Client: Which surface of the target does this minibinder cover? The target is the TR mART core domain of human GPI-linked NAD(P)(+)--arginine ADP-ribosyltransferase 1.

Target sequence: QVYADSWTLASSQWQERQARWPEWSLSPTRPSPPPLGFRDEHGVALLAYTANSPLHKEFNAAVREAGRSRAHYLHHFSFKTLHFLLTEALQLLGSGQRPPRCHQVFRGVHGLRFRPAGPRATVRLGGFASASLKHVAAQQFGEDTFFGIWTCLGAPIKGYSFFPGEEEVLIPPFETFQVINASRLAQGPARIYLRALGKHS

Starting binder, 73 residues: GLTEEQLTQVVFLTAEALEEVNPEGDLTEAEKEEIYQKVLAKIKFATPARIRRIVQVTAFIFNPPGSWVKRNN

A model of the two together, with the target as the first chain:
Amino acid sequence: QVYADSWTLASSQWQERQARWPEWSLSPTRPSPPPLGFRDEHGVALLAYTANSPLHKEFNAAVREAGRSRAHYLHHFSFKTLHFLLTEALQLLGSGQRPPRCHQVFRGVHGLRFRPAGPRATVRLGGFASASLKHVAAQQFGEDTFFGIWTCLGAPIKGYSFFPGEEEVLIPPFETFQVINASRLAQGPARIYLRALGKHS
Amino acid sequence: GLTEEQLTQVVFLTAEALEEVNPEGDLTEAEKEEIYQKVLAKIKFATPARIRRIVQVTAFIFNPPGSWVKRNN
Repeated sequence: QVYADSWTLASSQWQERQARWPEWSLSPTRPSPPPLGFRDEHGVALLAYTANSPLHKEFNAAVREAGRSRAHYLHHFSFKTLHFLLTEALQLLGSGQRPPRCHQVFRGVHGLRFRPAGPRATVRLGGFASASLKHVAAQQFGEDTFFGIWTCLGAPIKGYSFFPGEEEVLIPPFETFQVINASRLAQGPARIYLRALGKHS
Repeated sequence: GLTEEQLTQVVFLTAEALEEVNPEGDLTEAEKEEIYQKVLAKIKFATPARIRRIVQVTAFIFNPPGSWVKRNN
């Protein structure tokens, strides 16, 4: 229900953006053209995920449950289409960059959600995660934990978000990272640095 | 595009193929091709290129690069 309503809203918004393309193309902040193979359904999926609605929270909770095992994904996950479209969209947006590359991004989080089992622990974020190319912007959203993330599967989504003024990178839930540094500052949040273990595909 | 039911079918077949191939690390190019061919043989409702794309994405989801840890012994 929430998914269907959010998808309908995102579809309408996407169509409005496409209809306004000639006017938008004259703007100094116009988005780059979509990469080869990027279709309307990818744009709609990104808008639906980034919308100010309960969808992204509900979706990511389901994604975390589905990540417990392949069987959970196959038999108990009802967001397969959205998950696939977001994953494909990120791959298309990533492969459209020349040169292909990883990104240094930053994210602040309330509450310490990630507690590595030890040094060099391997972790996944477990849901689709938003992060910023701008260090300062990330600090404004988190008080407890600051992440520096070197992501190779994440992709910038600036032109495809409801809030395109952010320098947002979206990271897929299955990207695997190694903790390369974790520290606690006396007067600041815990700082955790993650480095992707996989190279770009 | 594909319906949700059709997508789900390709996802299930990819998972089966992945279990049959039983990789011991990141997928090799030969393993990727084997998974694709197993799925392609069972699907008629989409082009080979579209099926390859869905298989590639699904294999990334189930066996992401750099996820191989604890399987060596």

Consultant: It covers a mostly helical patch, where the target's Y73, L74 and F84 offer hydrophobic surface among the charged R70, K80 and E88. The binder lies against it with helices 1 and 3. All structures and binding changes here are computed predictions, not laboratory measurements.

Client: Each round makes substitutions in the baseline, the best binder so far. Would you expect V11I/K38R to loosen its hold?

Consultant: Yes, the predicted hold is far looser. In helix 1, binder residue 11 moves from the target's Y73 to K80 and F84 as the pose shifts. Residue 38, in helix 2, has no stable contact either way, so the larger isoleucine is the likelier cause.

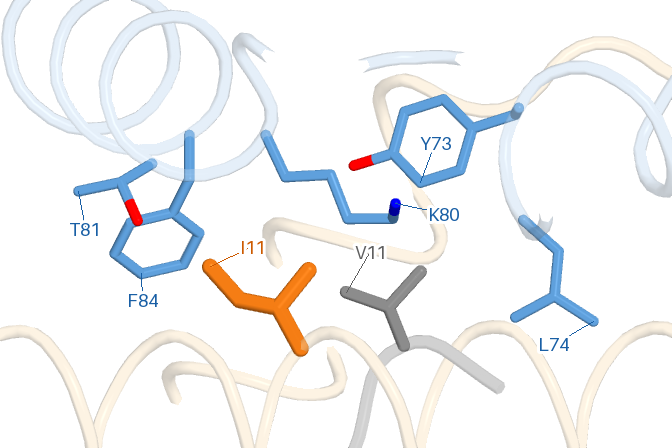
V11I beside target Y73, K80 and F84, with the old side chain gray, the new one orange and target residues blue. In every panel, a dashed line is a polar contact in that particular model; only those that persist from model to model count as bonds in the text.

Client: Does F12E/F60L compromise predicted binding relative to the baseline?

Consultant: Yes, it does in the prediction. The pose shifts, and binder residue 12 trades packing against target L74 and H75 for a salt bridge with K80. In helix 3, residue 60 moves from target Q91 to F174. Losing two aromatic rings may cost more than the bridge repays.

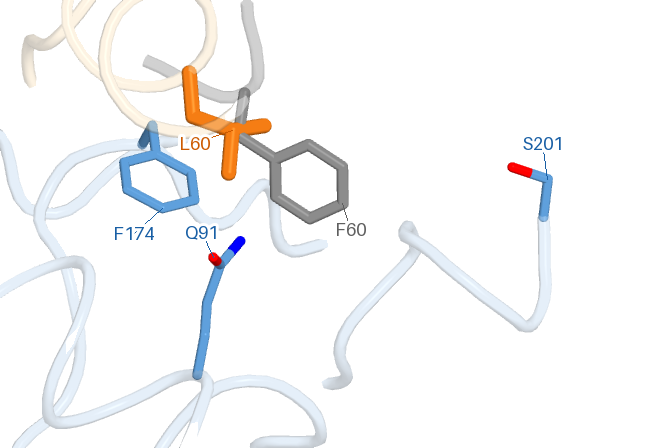
F60L with target Q91, F174 and S201.

Client: How does E4M/S67D change modelled affinity?

Consultant: It is predicted to fall. Binder E4 only grazes the target, whereas M4 rests against its Y3, W7 and T81, and binder D67 gains a backbone hydrogen bond to target R124. Helix 1 also rearranges its contacts, but nothing clearly explains the decline.

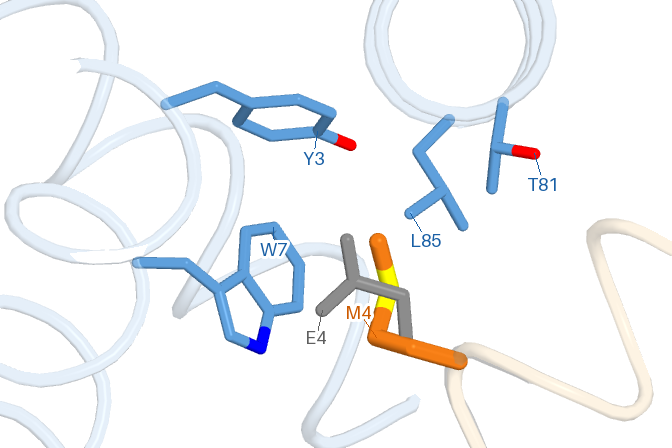
E4M near target Y3, W7 and T81, with the old binder laid onto the new pose.

Client: Would you expect E4L/F12E to loosen the hold?

Consultant: No, the predicted hold tightens, and this becomes the baseline. In a shifted pose, binder L4 nestles against target W7 and T81, and E12 again bridges to target K80. Leucine plausibly suits that aromatic neighbourhood better than glutamate. Still, F12E and a hydrophobic residue 4 each lose with other partners, so the credit belongs to the pair.

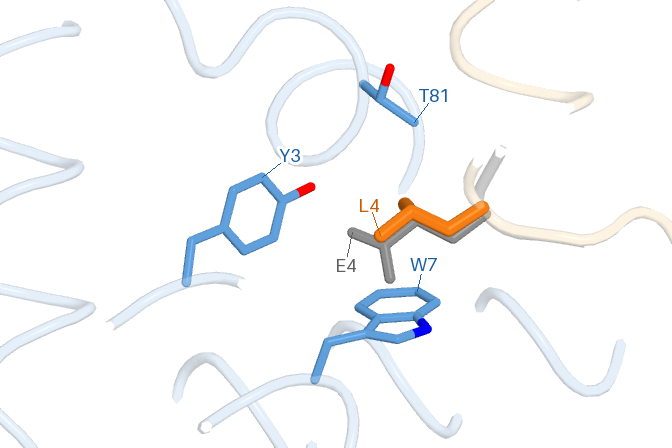
E4L near target Y3, W7 and T81, with the old binder superimposed on the new pose.

Client: Does V11W/N73Y compromise modelled binding against that new baseline?

Consultant: Yes, severely, by the prediction. Binder W11 keeps valine's contacts with target K80 and F84 and adds Y73 and L74, while the new terminal tyrosine reaches target R64 and R107. But the pose moves and binder E12 loses its salt bridge, suggesting that tryptophan is too bulky here.

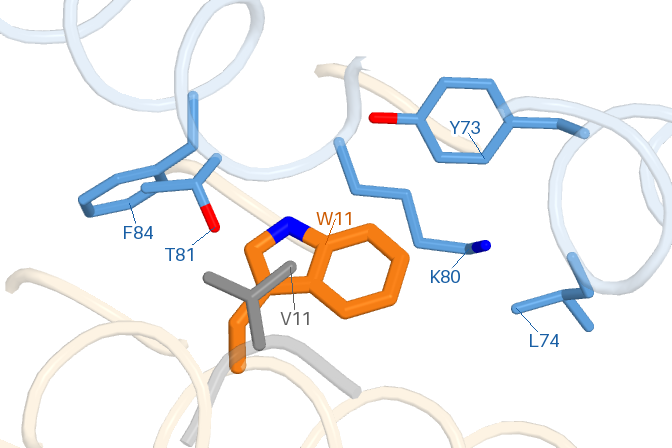
V11W among target Y73, L74, K80 and F84.

Client: What does F62D/P64Q do to predicted affinity?

Consultant: It raises it slightly in the model, so both helix 3 substitutions are kept. Binder residue 62 gives up packing against target Y73, L74 and K80 for a salt bridge with R70. Binder Q64 meets target F174, where proline had no lasting contact. Together these gains may just outweigh the lost ring.

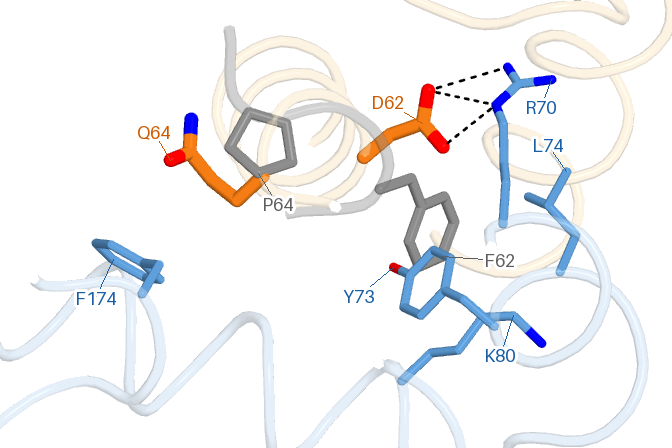
F62D/P64Q with target R70, Y73, L74, K80 and F174.

Client: Would you expect T8N/R53D to weaken the grip?

Consultant: Probably, though the prediction leaves some doubt, and the baseline stays. Binder residue 8 hydrogen-bonds to target T81 either way. In helix 3, R53 forms a salt bridge with target E88 and a hydrogen bond with Q91. Aspartate loses both and puts a negative charge beside E88, which seems the likelier liability.

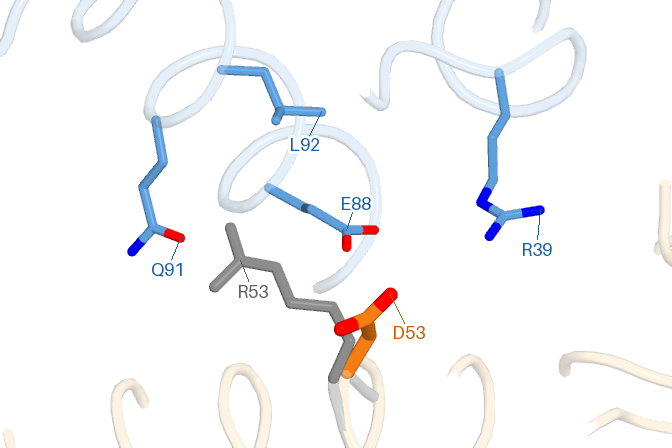
R53D with target R39, E88 and Q91.

Client: Does L18I/V69A compromise computed binding?

Consultant: No, it is predicted to roughly match the baseline, which stays. Binder residue 18 loses its backbone hydrogen bond to target R70, and residue 69 loses a glancing touch on R124. Binder W68 finds new packing against target F114, L125 and F147, perhaps compensating.

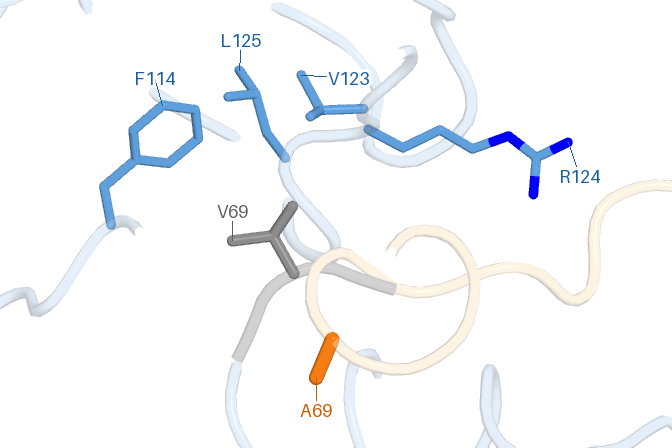
V69A near target F114, V123, R124 and L125.

Client: How does E19V/V69L change expected affinity?

Consultant: It probably lowers the predicted affinity. In helix 1, binder E19 lies against target L74 and H75 and hydrogen-bonds to the histidine, whereas valine keeps only L74. Binder L69 reaches target R64 and L112 in a shifted pose, which may not repay the lost polar contact.

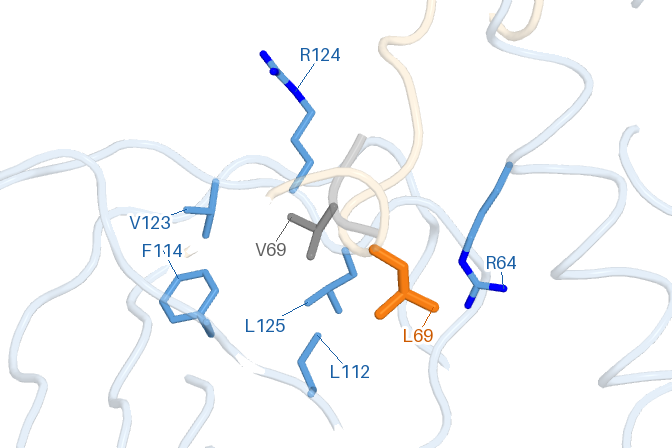
V69L with target R64, L112 and R124.

Client: Would you expect V11I/V57I to loosen the hold?

Consultant: Yes, the modelled hold loosens. Binder I11 adds target T81 to K80 and F84, and I57, in helix 3, keeps valine's partners, target F84, T87 and E88. Binder L4, L7 and E12 each lose some packing, so extra bulk around F84 may unsettle helix 1.

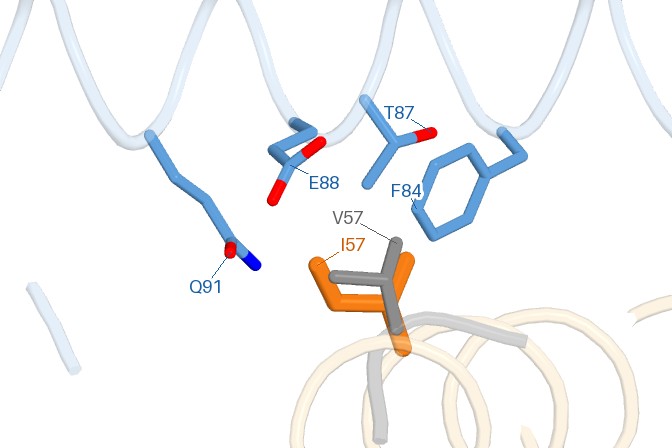
V57I against target F84, T87 and E88.

Client: Does L27Y/N72Y compromise predicted binding?

Consultant: No, it is modelled as about equal, and neither substitution is kept. Two binder positions without stable contacts acquire them: Y27, in a loop, hydrogen-bonds to target R70, and Y72 leans on target R113. Packing lost at binder E12 and V57 may offset this.

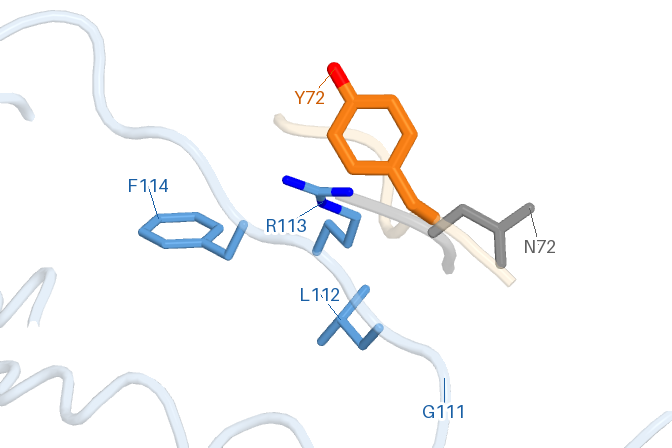
N72Y beside target L112, R113 and F114.

Client: How does V11Y/V69Y alter computed affinity?

Consultant: It is predicted to drop sharply. Binder Y11 keeps target F84 but exchanges K80 for T81, while Y69 settles against target R70. Binder L4 and L7 lose their respective contacts with target Y3 and L85. This again suggests limited room at position 11, although no round changes it alone.

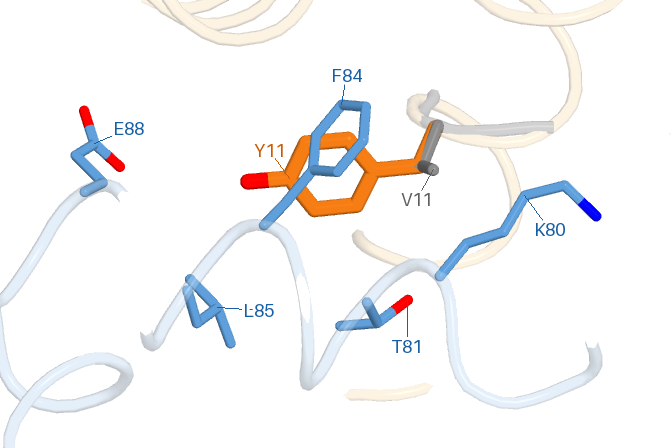
V11Y among target K80, T81, F84 and L85.

Client: Would you expect V69S/K70Q to slacken the hold?

Consultant: Yes, a looser hold is predicted. Late in helix 3, binder residue 69 goes from brushing target R124 to brushing R70, and the binder's own residue 70 makes no persistent contact before or after. Such faint contacts don't explain the loss.

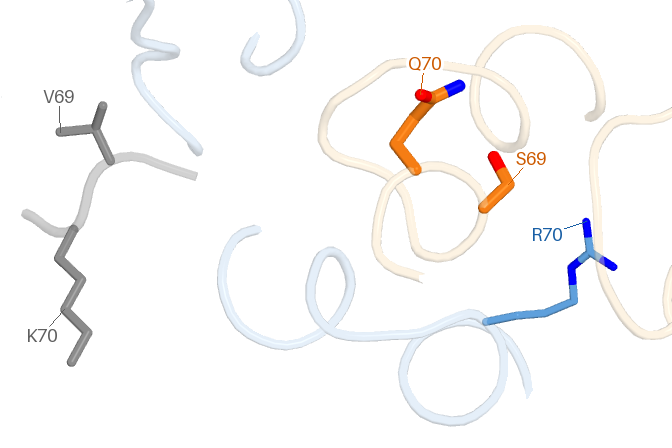
V69S/K70Q near target R70, with the old binder laid onto the new pose.

Client: Does E19Y/N22D compromise modelled binding?

Consultant: Yes, predicted binding weakens. Binder Y19 lies against target R70 and L74 but lacks glutamate's hydrogen bond to H75. In the binder's loop, residue 22 swaps a backbone hydrogen bond to R70 for a salt bridge, and P23 loses its own bond to that arginine. Both replacements of E19 give up H75, hinting that this contact matters.

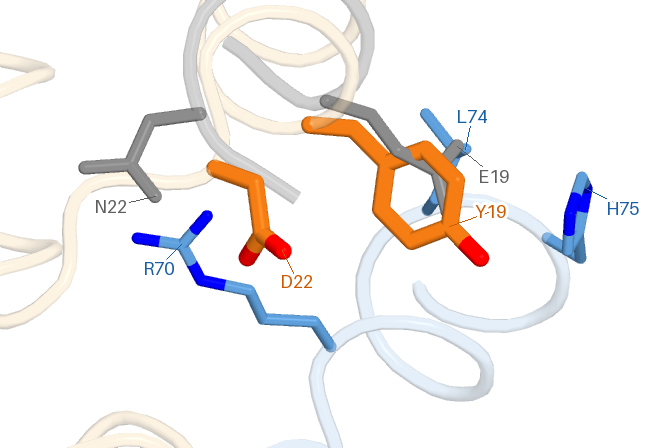
E19Y/N22D with target R70, L74 and H75.

Client: How does P65I/S67E change predicted affinity?

Consultant: It rises in the model, making this the baseline. Binder P65 only skims target R124, whereas I65 fits against target G67, S69, R70 and Y73. Binder E67, like the serine, hardly reaches R124, but Q64 gains hydrogen bonds to it. Better packing along helix 3 is a plausible cause, though neither substitution is tested alone.

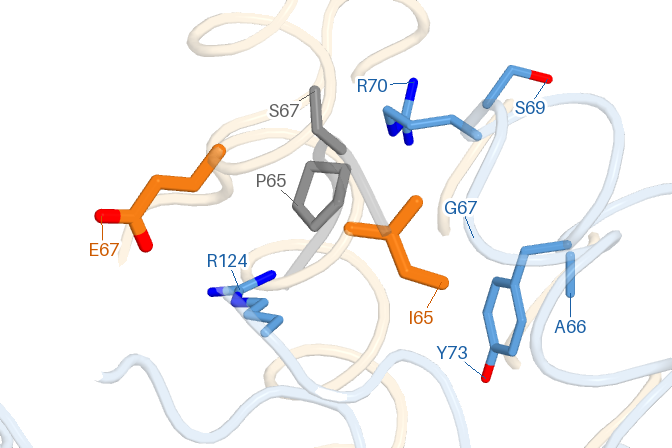
P65I/S67E with target G67, S69, R70, Y73 and R124.

Client: Would you expect R50K/R71H to loosen that hold?

Consultant: Yes, it loosens in the prediction. In helix 3, binder R50 forms salt bridges with target E41 and E88. Lysine keeps only E41 and still sits near the target's positive R39. Binder H71 gains packing on target T122. Arginine's broad charged group may be better able to span the two acids.

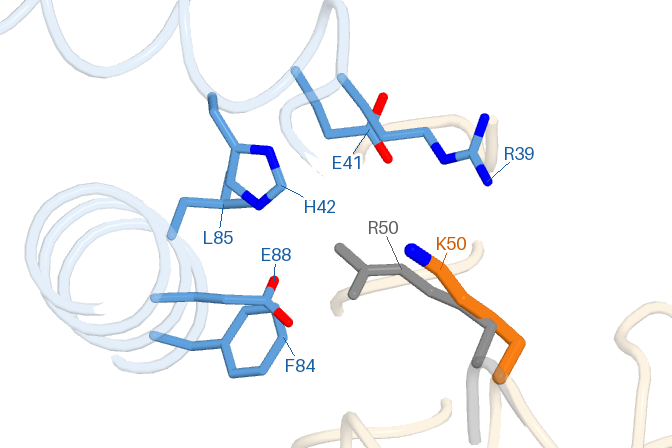
R50K with target R39, E41 and E88.

Client: Does T8G/P23Y compromise computed binding?

Consultant: No, predicted binding is about level, and the baseline stands. Binder G8 loses threonine's hydrogen bond to target T81. Binder Y23 both hydrogen-bonds to and lies along target R70, where proline offered only a backbone bond. The loss and gain may cancel.

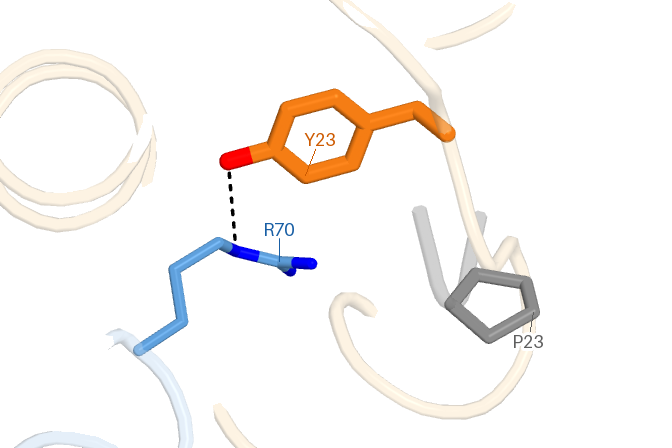
P23Y beside target R70, with the old binder superimposed on the new pose.

Client: What does Q64L/W68E do to modelled affinity?

Consultant: It is predicted to change little, so neither is adopted. Binder L64 keeps target F174 but loses the hydrogen bonds to R124. Binder residue 68 trades packing across target T122, V123 and R124 for contact with G67 and a salt bridge to R124, apparently an even exchange.

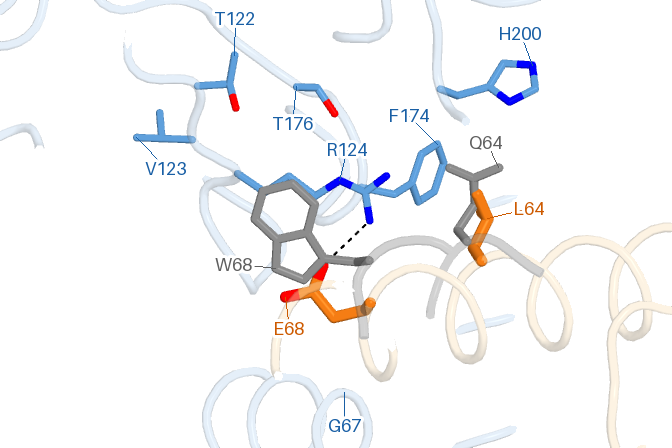
Q64L/W68E with target G67, T122, V123, R124 and F174.

Client: Which design ranks best overall?

Consultant: The one carrying E4L/F12E, F62D/P64Q and P65I/S67E. Its predicted binding is far better than the starting binder's, and its interface is modelled with confidence.

Its sequence: GLTLEQLTQVVELTAEALEEVNPEGDLTEAEKEEIYQKVLAKIKFATPARIRRIVQVTAFIDNQIGEWVKRNN

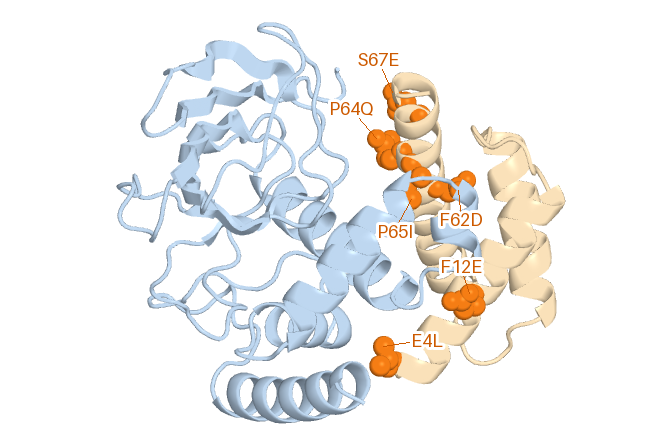
The whole final complex, with the target pale blue, the binder pale orange and side chains that differ from the start as orange spheres.

Client: So what does this target want from a binder?

Consultant: The predictions favor a compact hydrophobic centre ringed by matching charges, although paired substitutions make each position's role an inference. Binder V11, I54 and V57 cover target F84, with F60 and I61 alongside on target T87. On helix 1, the favored design has leucine at 4 against target Y3 and W7, leucine at 7 against L85, and glutamates at 12 and 19 for target K80 and H75.

On helix 3, the predictions favor arginines at 50 and 53 facing the target's acidic E41 and E88, aspartate at 62 for target R70, and isoleucine at 65 against target Y73. Binder positions 64 and 68 are more accommodating: glutamine with tryptophan, or leucine with glutamate, engage target F174 and R124 with similar predicted results.

The predictions argue against enlarging binder V11 or swapping R50 for lysine, and more tentatively against an acid at 53 or giving up the hydrogen bond from E19. Extra contacts at the binder's tail do not reliably help, so the predictions favor preserving the central fit and charge pairs first.